Scientist: The target is a KTSC domain-containing protein from Fulvivirga. The site spans a strand and nearby loops and helices, and the binder is a helical minibinder of 83 residues.

Target sequence: MKQIFIILLLFTTTISIAQVQHNFEKGPENTNCHELPPEFANHNEAIKALTSTTFRLKETLSISKHLNPQALRYYSCDGKSGYLVAKETDSTYQVYPQIPYKLWQEFSESKDPVYFYKEKIKTQYSKLPQ

Starting binder: GEEFYSDEELLKEFKENRNLSEDVLEELIRRIRRKIRIARYAIRFGDEEAEERLRELEADLREVLEVYREAQRRRREEEEQQQ

Modelled complex:
């Protein structure tokens, strides 16, 4: 029990350290998001690439475990458009490519994020297939 | 400007380095305020985790605003000295 807990803490710490290696000064100067392919075949391929790539902009909005979406994350290389990853349920994710940064700003300022996601994102933009 | 950041790294860097530029502090403030609004929305649906999240965000915002106001004061003093 204690040895397993210590091992898990070490793994968690290593992951956190790797995520912090991109030092913050004026914004991410060492981005590699230009190496991404122009398109992804499916959401699993996209999530794998997005989580292993350094972006100029990355923002997460946690809403609630009791709502749909539970959380949203926006990734942008150029600050003009990017990928939106929505956690719709405990185990369901959707990836929307080519989401304008302005739309992300509108969502982030909306008074009803659940309605905004459903009516302005989910129904109006194409998601990557599974 | 055009400074873009991971929000997790932004808050962590703030807590480790209180000498961030005003532009960076402004972006951090905007992100914390967005999260506060979202937490308040979730609270209307009885989310107790959002209540704790809101308290933490409000504490963070007070901290960042204090540092931001001090940075603004120092800049104004430097500008007055340079004439």

Colleague: Every structure and effect we discuss comes from computational prediction, with nothing measured. Each round makes one replacement in the incumbent, the best design so far.

Scientist: Round one puts valine in place of binder Arg53, which hydrogen-bonds to the backbone of target Ser62 and Ile63. What happens?

Colleague: The modelled interaction gets much weaker. Val53 makes no lasting contact, and the binder shifts, losing contacts with target Lys58 and Glu59. Valine presumably lacks the reach and hydrogen-bond donors needed here.

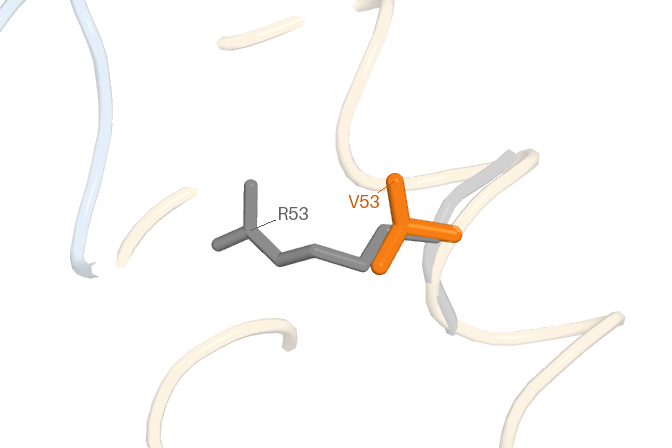
Valine in place of Arg53, with the old side chain gray and the new one orange; target residues, blue in the close-ups, are too distant to appear here. Throughout, dashed lines are the polar contacts of just the one model drawn; a bond that most other predictions lack is treated as absent in the text.

Scientist: And arginine in place of Glu49, which forms a salt bridge with target Lys65?

Colleague: That is a predicted loss. Arg49 sits near the same lysine and the pose moves, probably because attraction has become repulsion.

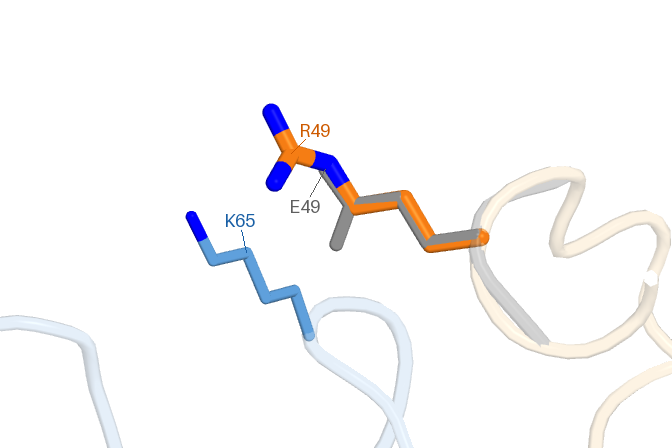
Arginine in place of Glu49, beside target Lys65.

Scientist: What about threonine in place of Val24, which has no consistent target contact?

Colleague: It underperforms in silico. Thr24 grazes target Phe24, the binder shifts, and its Asp7 loses a backbone hydrogen bond to target Lys58. The contacts leave the cause unclear.

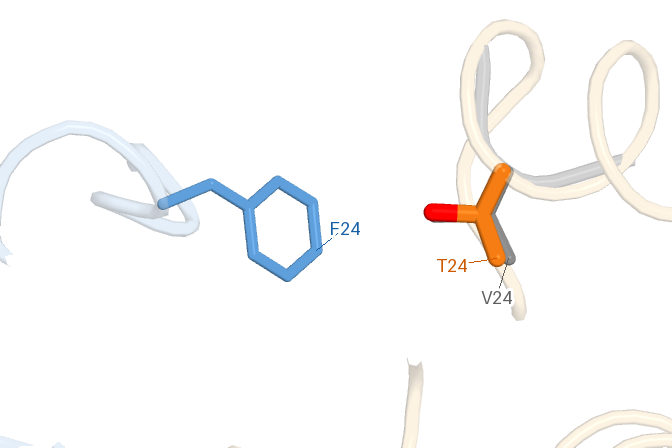
Threonine in place of Val24, with target Phe24.

Scientist: Next is glycine in place of Phe4, a loop residue resting against target Arg56, Leu57 and Gly79.

Colleague: The modelled interaction gets weaker. Gly4 only brushes target Pro28, Thr54 and Phe55. The binder finds new contacts at target Gln19 and His22, but its Asp7 leaves the strand. Removing the ring probably loosens the loop.

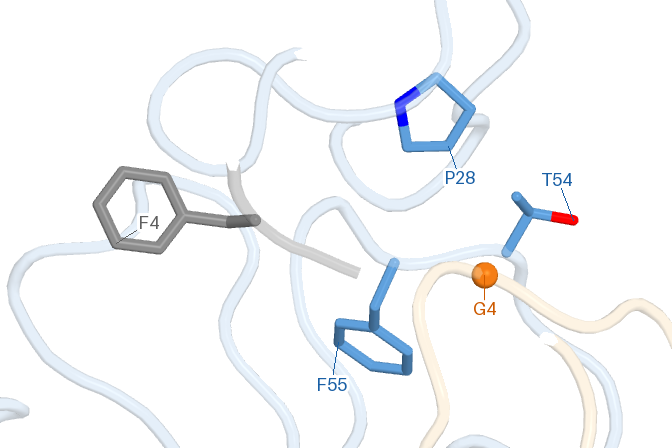
Glycine in place of Phe4, with target Pro28, Thr54 and Phe55.

Scientist: How does glutamine fare in place of Lys12, which has no regular partner on the target?

Colleague: It is predicted to be deleterious. Gln12 has no partner either, and binder Arg34 and Tyr41 actually gain packing, so the contacts don't explain it.

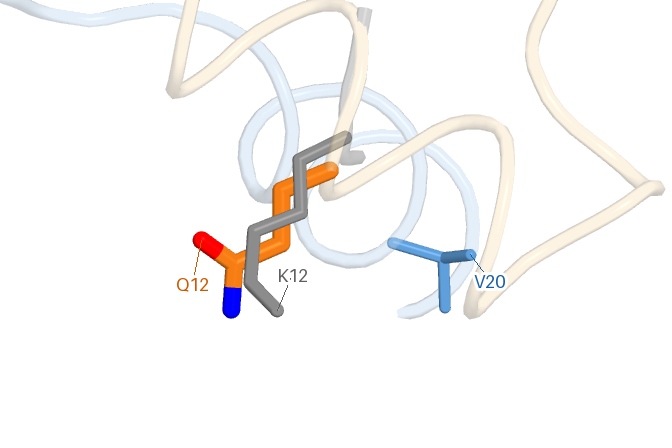
Glutamine in place of Lys12, with target Val20.

Scientist: Take aspartate in place of Tyr41. The tyrosine lies against target Leu67, Asp112, Pro113 and Val114, and hydrogen-bonds to that Asp112.

Colleague: The predicted loss is large, and no reliable pose emerges. A short acid probably suits neither this largely hydrophobic patch nor the target's nearby negative charge.

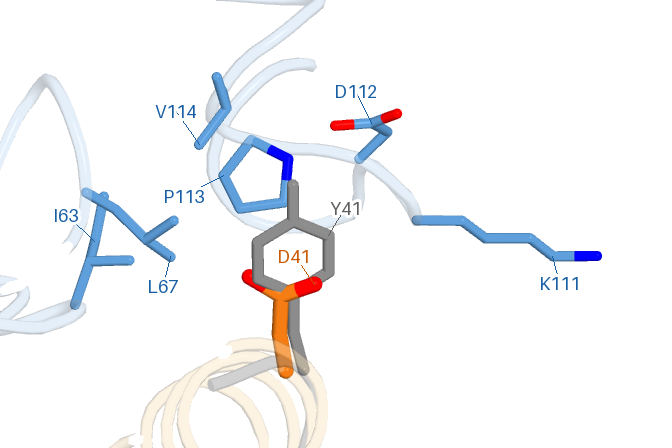
Aspartate in place of Tyr41, overlaid on the earlier pose, with target residues including Leu67, Asp112, Pro113 and Val114.

Scientist: And isoleucine in place of Leu10, which just brushes target Phe24?

Colleague: It is predicted to be neutral, so the incumbent stays. Ile10 packs more fully against that ring, but swapping similar hydrophobic side chains apparently matters little.

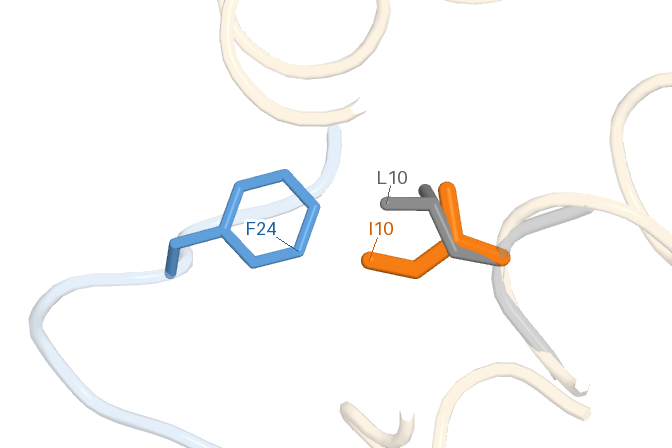
Isoleucine in place of Leu10, beside target Phe24.

Scientist: What about lysine in place of Arg34, which salt-bridges to target Glu59 and touches Ser108?

Colleague: It underperforms badly in silico, with no dependable pose. Positive charge alone seems insufficient; arginine's longer reach and broad, hydrogen-bonding guanidinium group may be what counts.

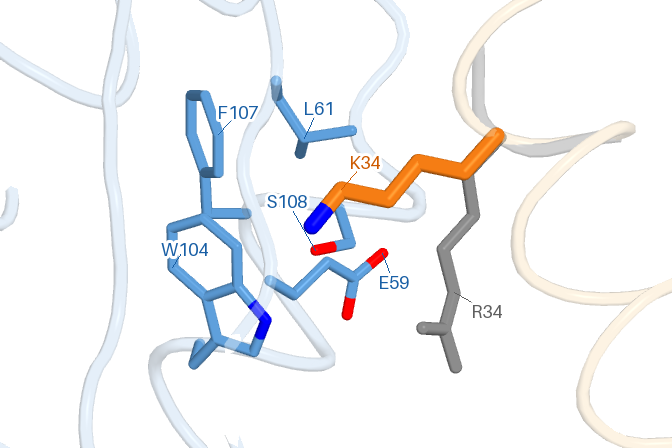
Lysine in place of Arg34, overlaid on the earlier pose, with target residues including Glu59, Trp104 and Ser108.

Scientist: Now isoleucine in place of Lys35, which hydrogen-bonds to the backbone of target Thr60.

Colleague: The modelled interaction gets far weaker. Ile35 holds no contact, and binder Ser6 and Asp7 lose strand contacts as the pose moves. The lysine's amine probably helps align the binder there.

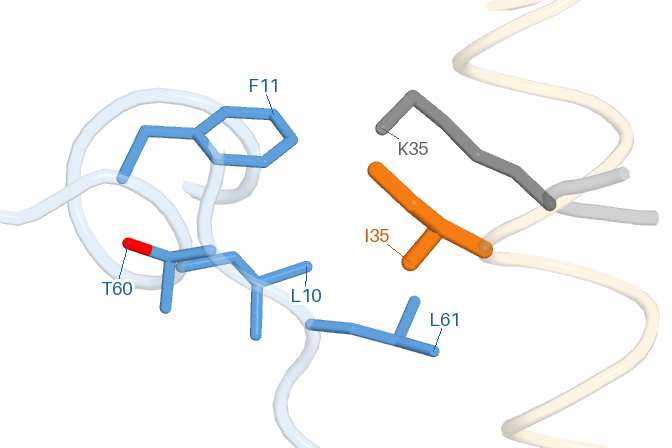
Isoleucine in place of Lys35, with target Leu10, Phe11, Thr60 and Leu61.

Scientist: What does tyrosine do in place of Phe4, whose ring meets target Arg56, Leu57 and Gly79?

Colleague: It brings a predicted loss. Tyr4 keeps the latter two contacts but loses target Arg56, and other binder contacts with target Glu59 and Thr60 disappear. The added hydroxyl may disturb how the ring sits.

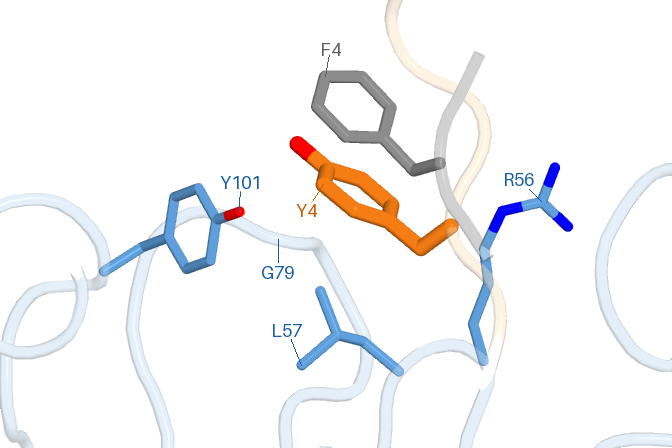
Tyrosine in place of Phe4, with target Arg56, Leu57, Gly79 and Tyr101.

Scientist: And alanine in place of Ile38, on the second helix, which touches target Ile63 and Pro113?

Colleague: It outperforms the starting design in silico and becomes the incumbent. Ala38 meets target Leu61. The binder resettles, giving up hydrogen bonds to target Lys58 and Ser108, while its Arg34 and Arg37 gain contacts with target Glu109 and its Tyr41 reaches target Lys111. A smaller side chain may let the helix seat better.

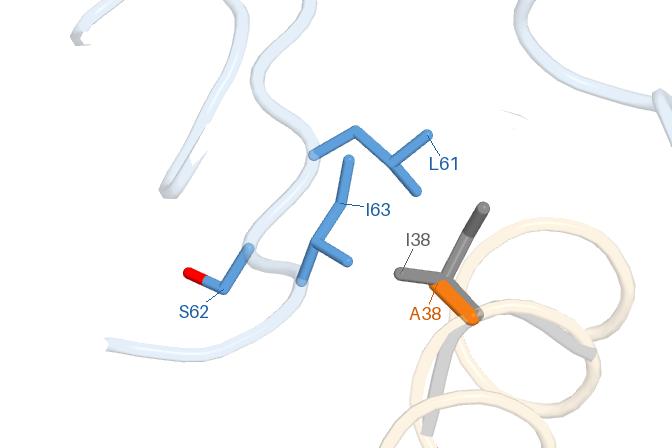
Alanine in place of Ile38, with target Leu61, Ser62 and Ile63.

Scientist: With Ala38 carried forward, what about proline in place of Glu2, a loop residue without stable target contacts?

Colleague: A large predicted loss follows. Pro2 skims target Phe24, binder Gly1 bonds to that residue's backbone, and binder Asp7 leaves target Glu59 and Thr60. Proline's rigidity may redirect the loop.

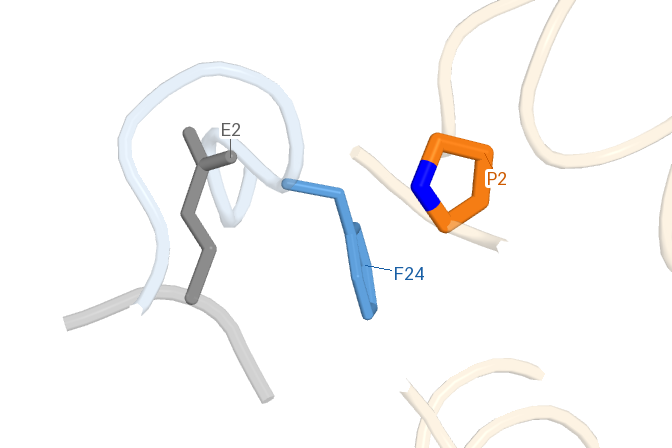
Proline in place of Glu2, with target Phe24.

Scientist: Next is valine in place of Ser6, which lightly touches target Lys58.

Colleague: The modelled interaction is about unchanged, so serine stays. Val6 has no persistent contact, though binder Arg31 gains a salt bridge to target Glu59 in a shifted pose. Valine seems to offer the lysine nothing.

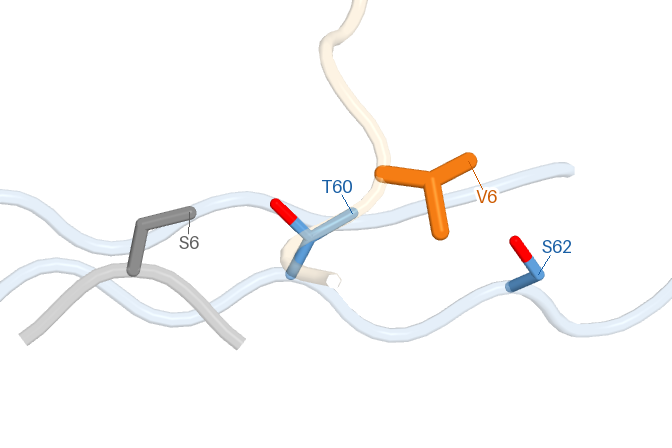
Valine in place of Ser6, with target Thr60 and Ser62.

Scientist: And histidine in place of Arg34, which now salt-bridges to target Glu59 and Glu109 and hydrogen-bonds to Ser108?

Colleague: It is predicted to be strongly deleterious. His34 hydrogen-bonds to target Glu59 and touches Ser108, but both salt bridges vanish. Histidine is shorter and mostly uncharged. Given the lysine round, this position appears to need arginine's shape and charge together.

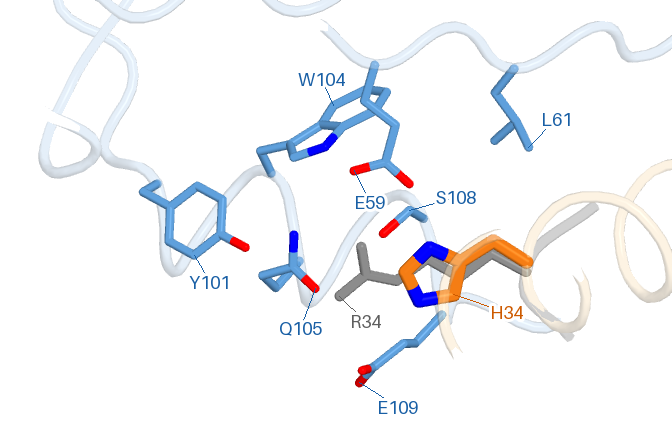
Histidine in place of Arg34, with target residues including Glu59, Ser108 and Glu109.

Scientist: Consider serine in place of Asp7, which hydrogen-bonds to the backbone of target Thr60 and lies against the similarly charged Glu59.

Colleague: The modelled interaction gets weaker. Ser7 loses those contacts, binder Tyr5 gains others along the strand, and binder Arg31 loses its bond to target Lys58. Aspartate's anchoring probably outweighs any repulsion.

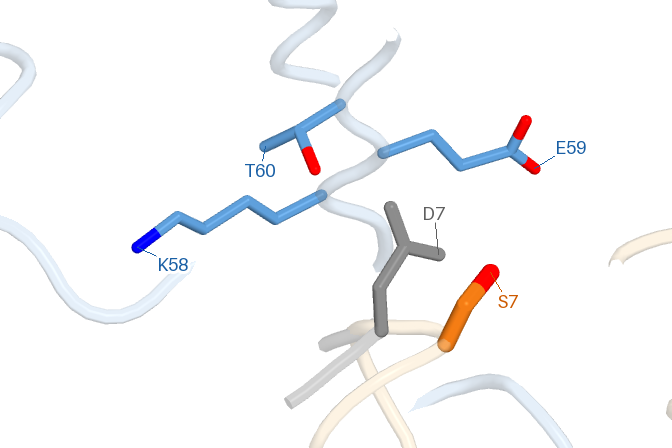
Serine in place of Asp7, with target Lys58, Glu59 and Thr60.

Scientist: What about tryptophan in place of Tyr41, now covering target Leu67 and Lys111 through Val114?

Colleague: It underperforms severely in silico, leaving no trustworthy pose. The larger ring may not fit, or may miss the hydrogen bond to target Asp112. Together with the aspartate round, this suggests a specific fit for tyrosine.

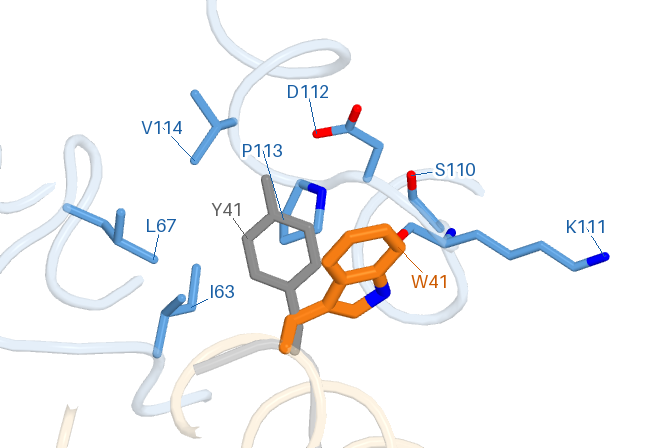
Tryptophan in place of Tyr41, overlaid on the earlier pose, with target residues including Leu67, Lys111, Asp112 and Pro113.

Scientist: And aspartate in place of Ser6, with its glancing contact to target Lys58?

Colleague: That gives a predicted gain and a new incumbent. Asp6 packs against the lysine and forms a salt bridge with it. Binder Arg31 also bridges to target Glu59, but it does so in the neutral valine variant too, so the aspartate's own pairing is the likelier cause.

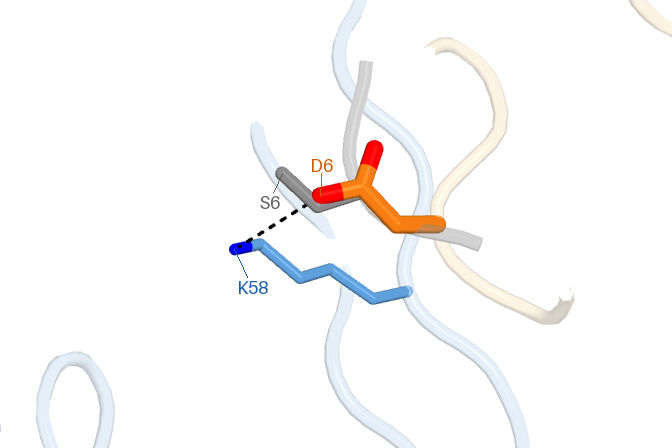
Aspartate in place of Ser6, beside target Lys58.

Scientist: Keeping Asp6, what about methionine in place of Glu27, which sits near the like charge of target Glu59?

Colleague: It is predicted to be deleterious. Met27 finds no lasting contact. Removing the like charge might be expected to help, so the contacts don't account for this.

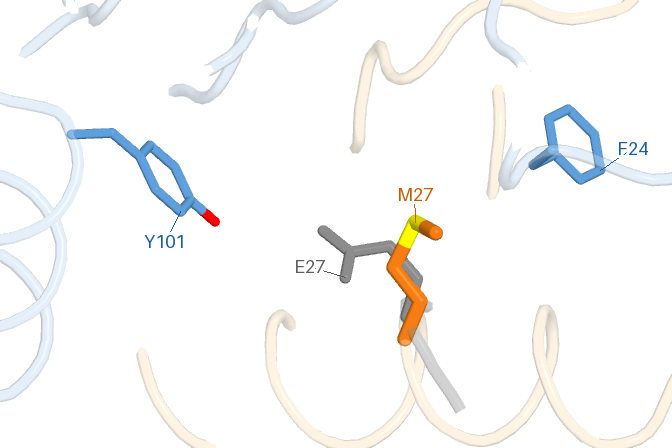
Methionine in place of Glu27, with target Phe24 and Tyr101.

Scientist: Which design comes out best overall?

Colleague: The one with alanine in place of Ile38 and aspartate in place of Ser6. It far outperforms the start in silico, and its interface is confidently predicted.

Final binder: GEEFYDDEELLKEFKENRNLSEDVLEELIRRIRRKIRAARYAIRFGDEEAEERLRELEADLREVLEVYREAQRRRREEEEQQQ

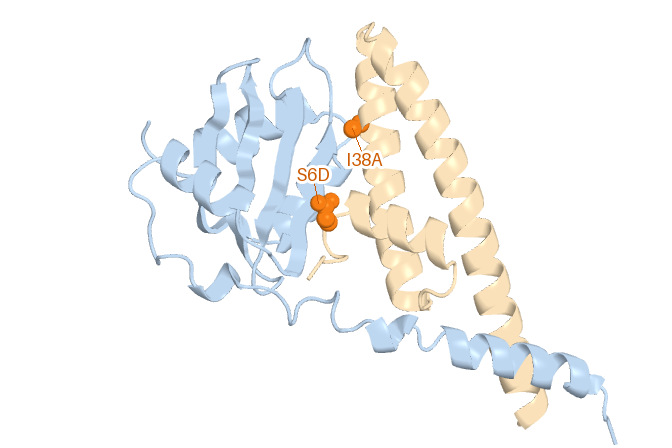
The final complex, with the target pale blue, the binder pale orange, and the binder's Asp6 and Ala38 side chains as orange spheres.

Scientist: So what does this target want from a binder?

Colleague: On the binder's second helix, the predictions favor Arg34 between target Glu59 and Glu109, a small Ala38 against target Leu61, and Tyr41 on the patch around target Pro113. They favor long hydrogen-bond donors, binder Lys35 and Arg53, reaching the target backbone at Thr60 and Ile63. Acids at binder positions 6 and 49 complement target Lys58 and Lys65, while the binder's Asp7 and Phe4 appear to help position its amino-terminal end.

They disfavor reversing the charge at position 49, trading the long donors for branched hydrophobic residues, and putting proline at 2 or glycine at 4. Even conservative replacements of Arg34 and Tyr41 bring large predicted losses. Nor is a residue safe to change just because it lacks contacts or sits near a like charge: the predictions favor keeping binder Lys12, Val24 and Glu27 over the replacements tried.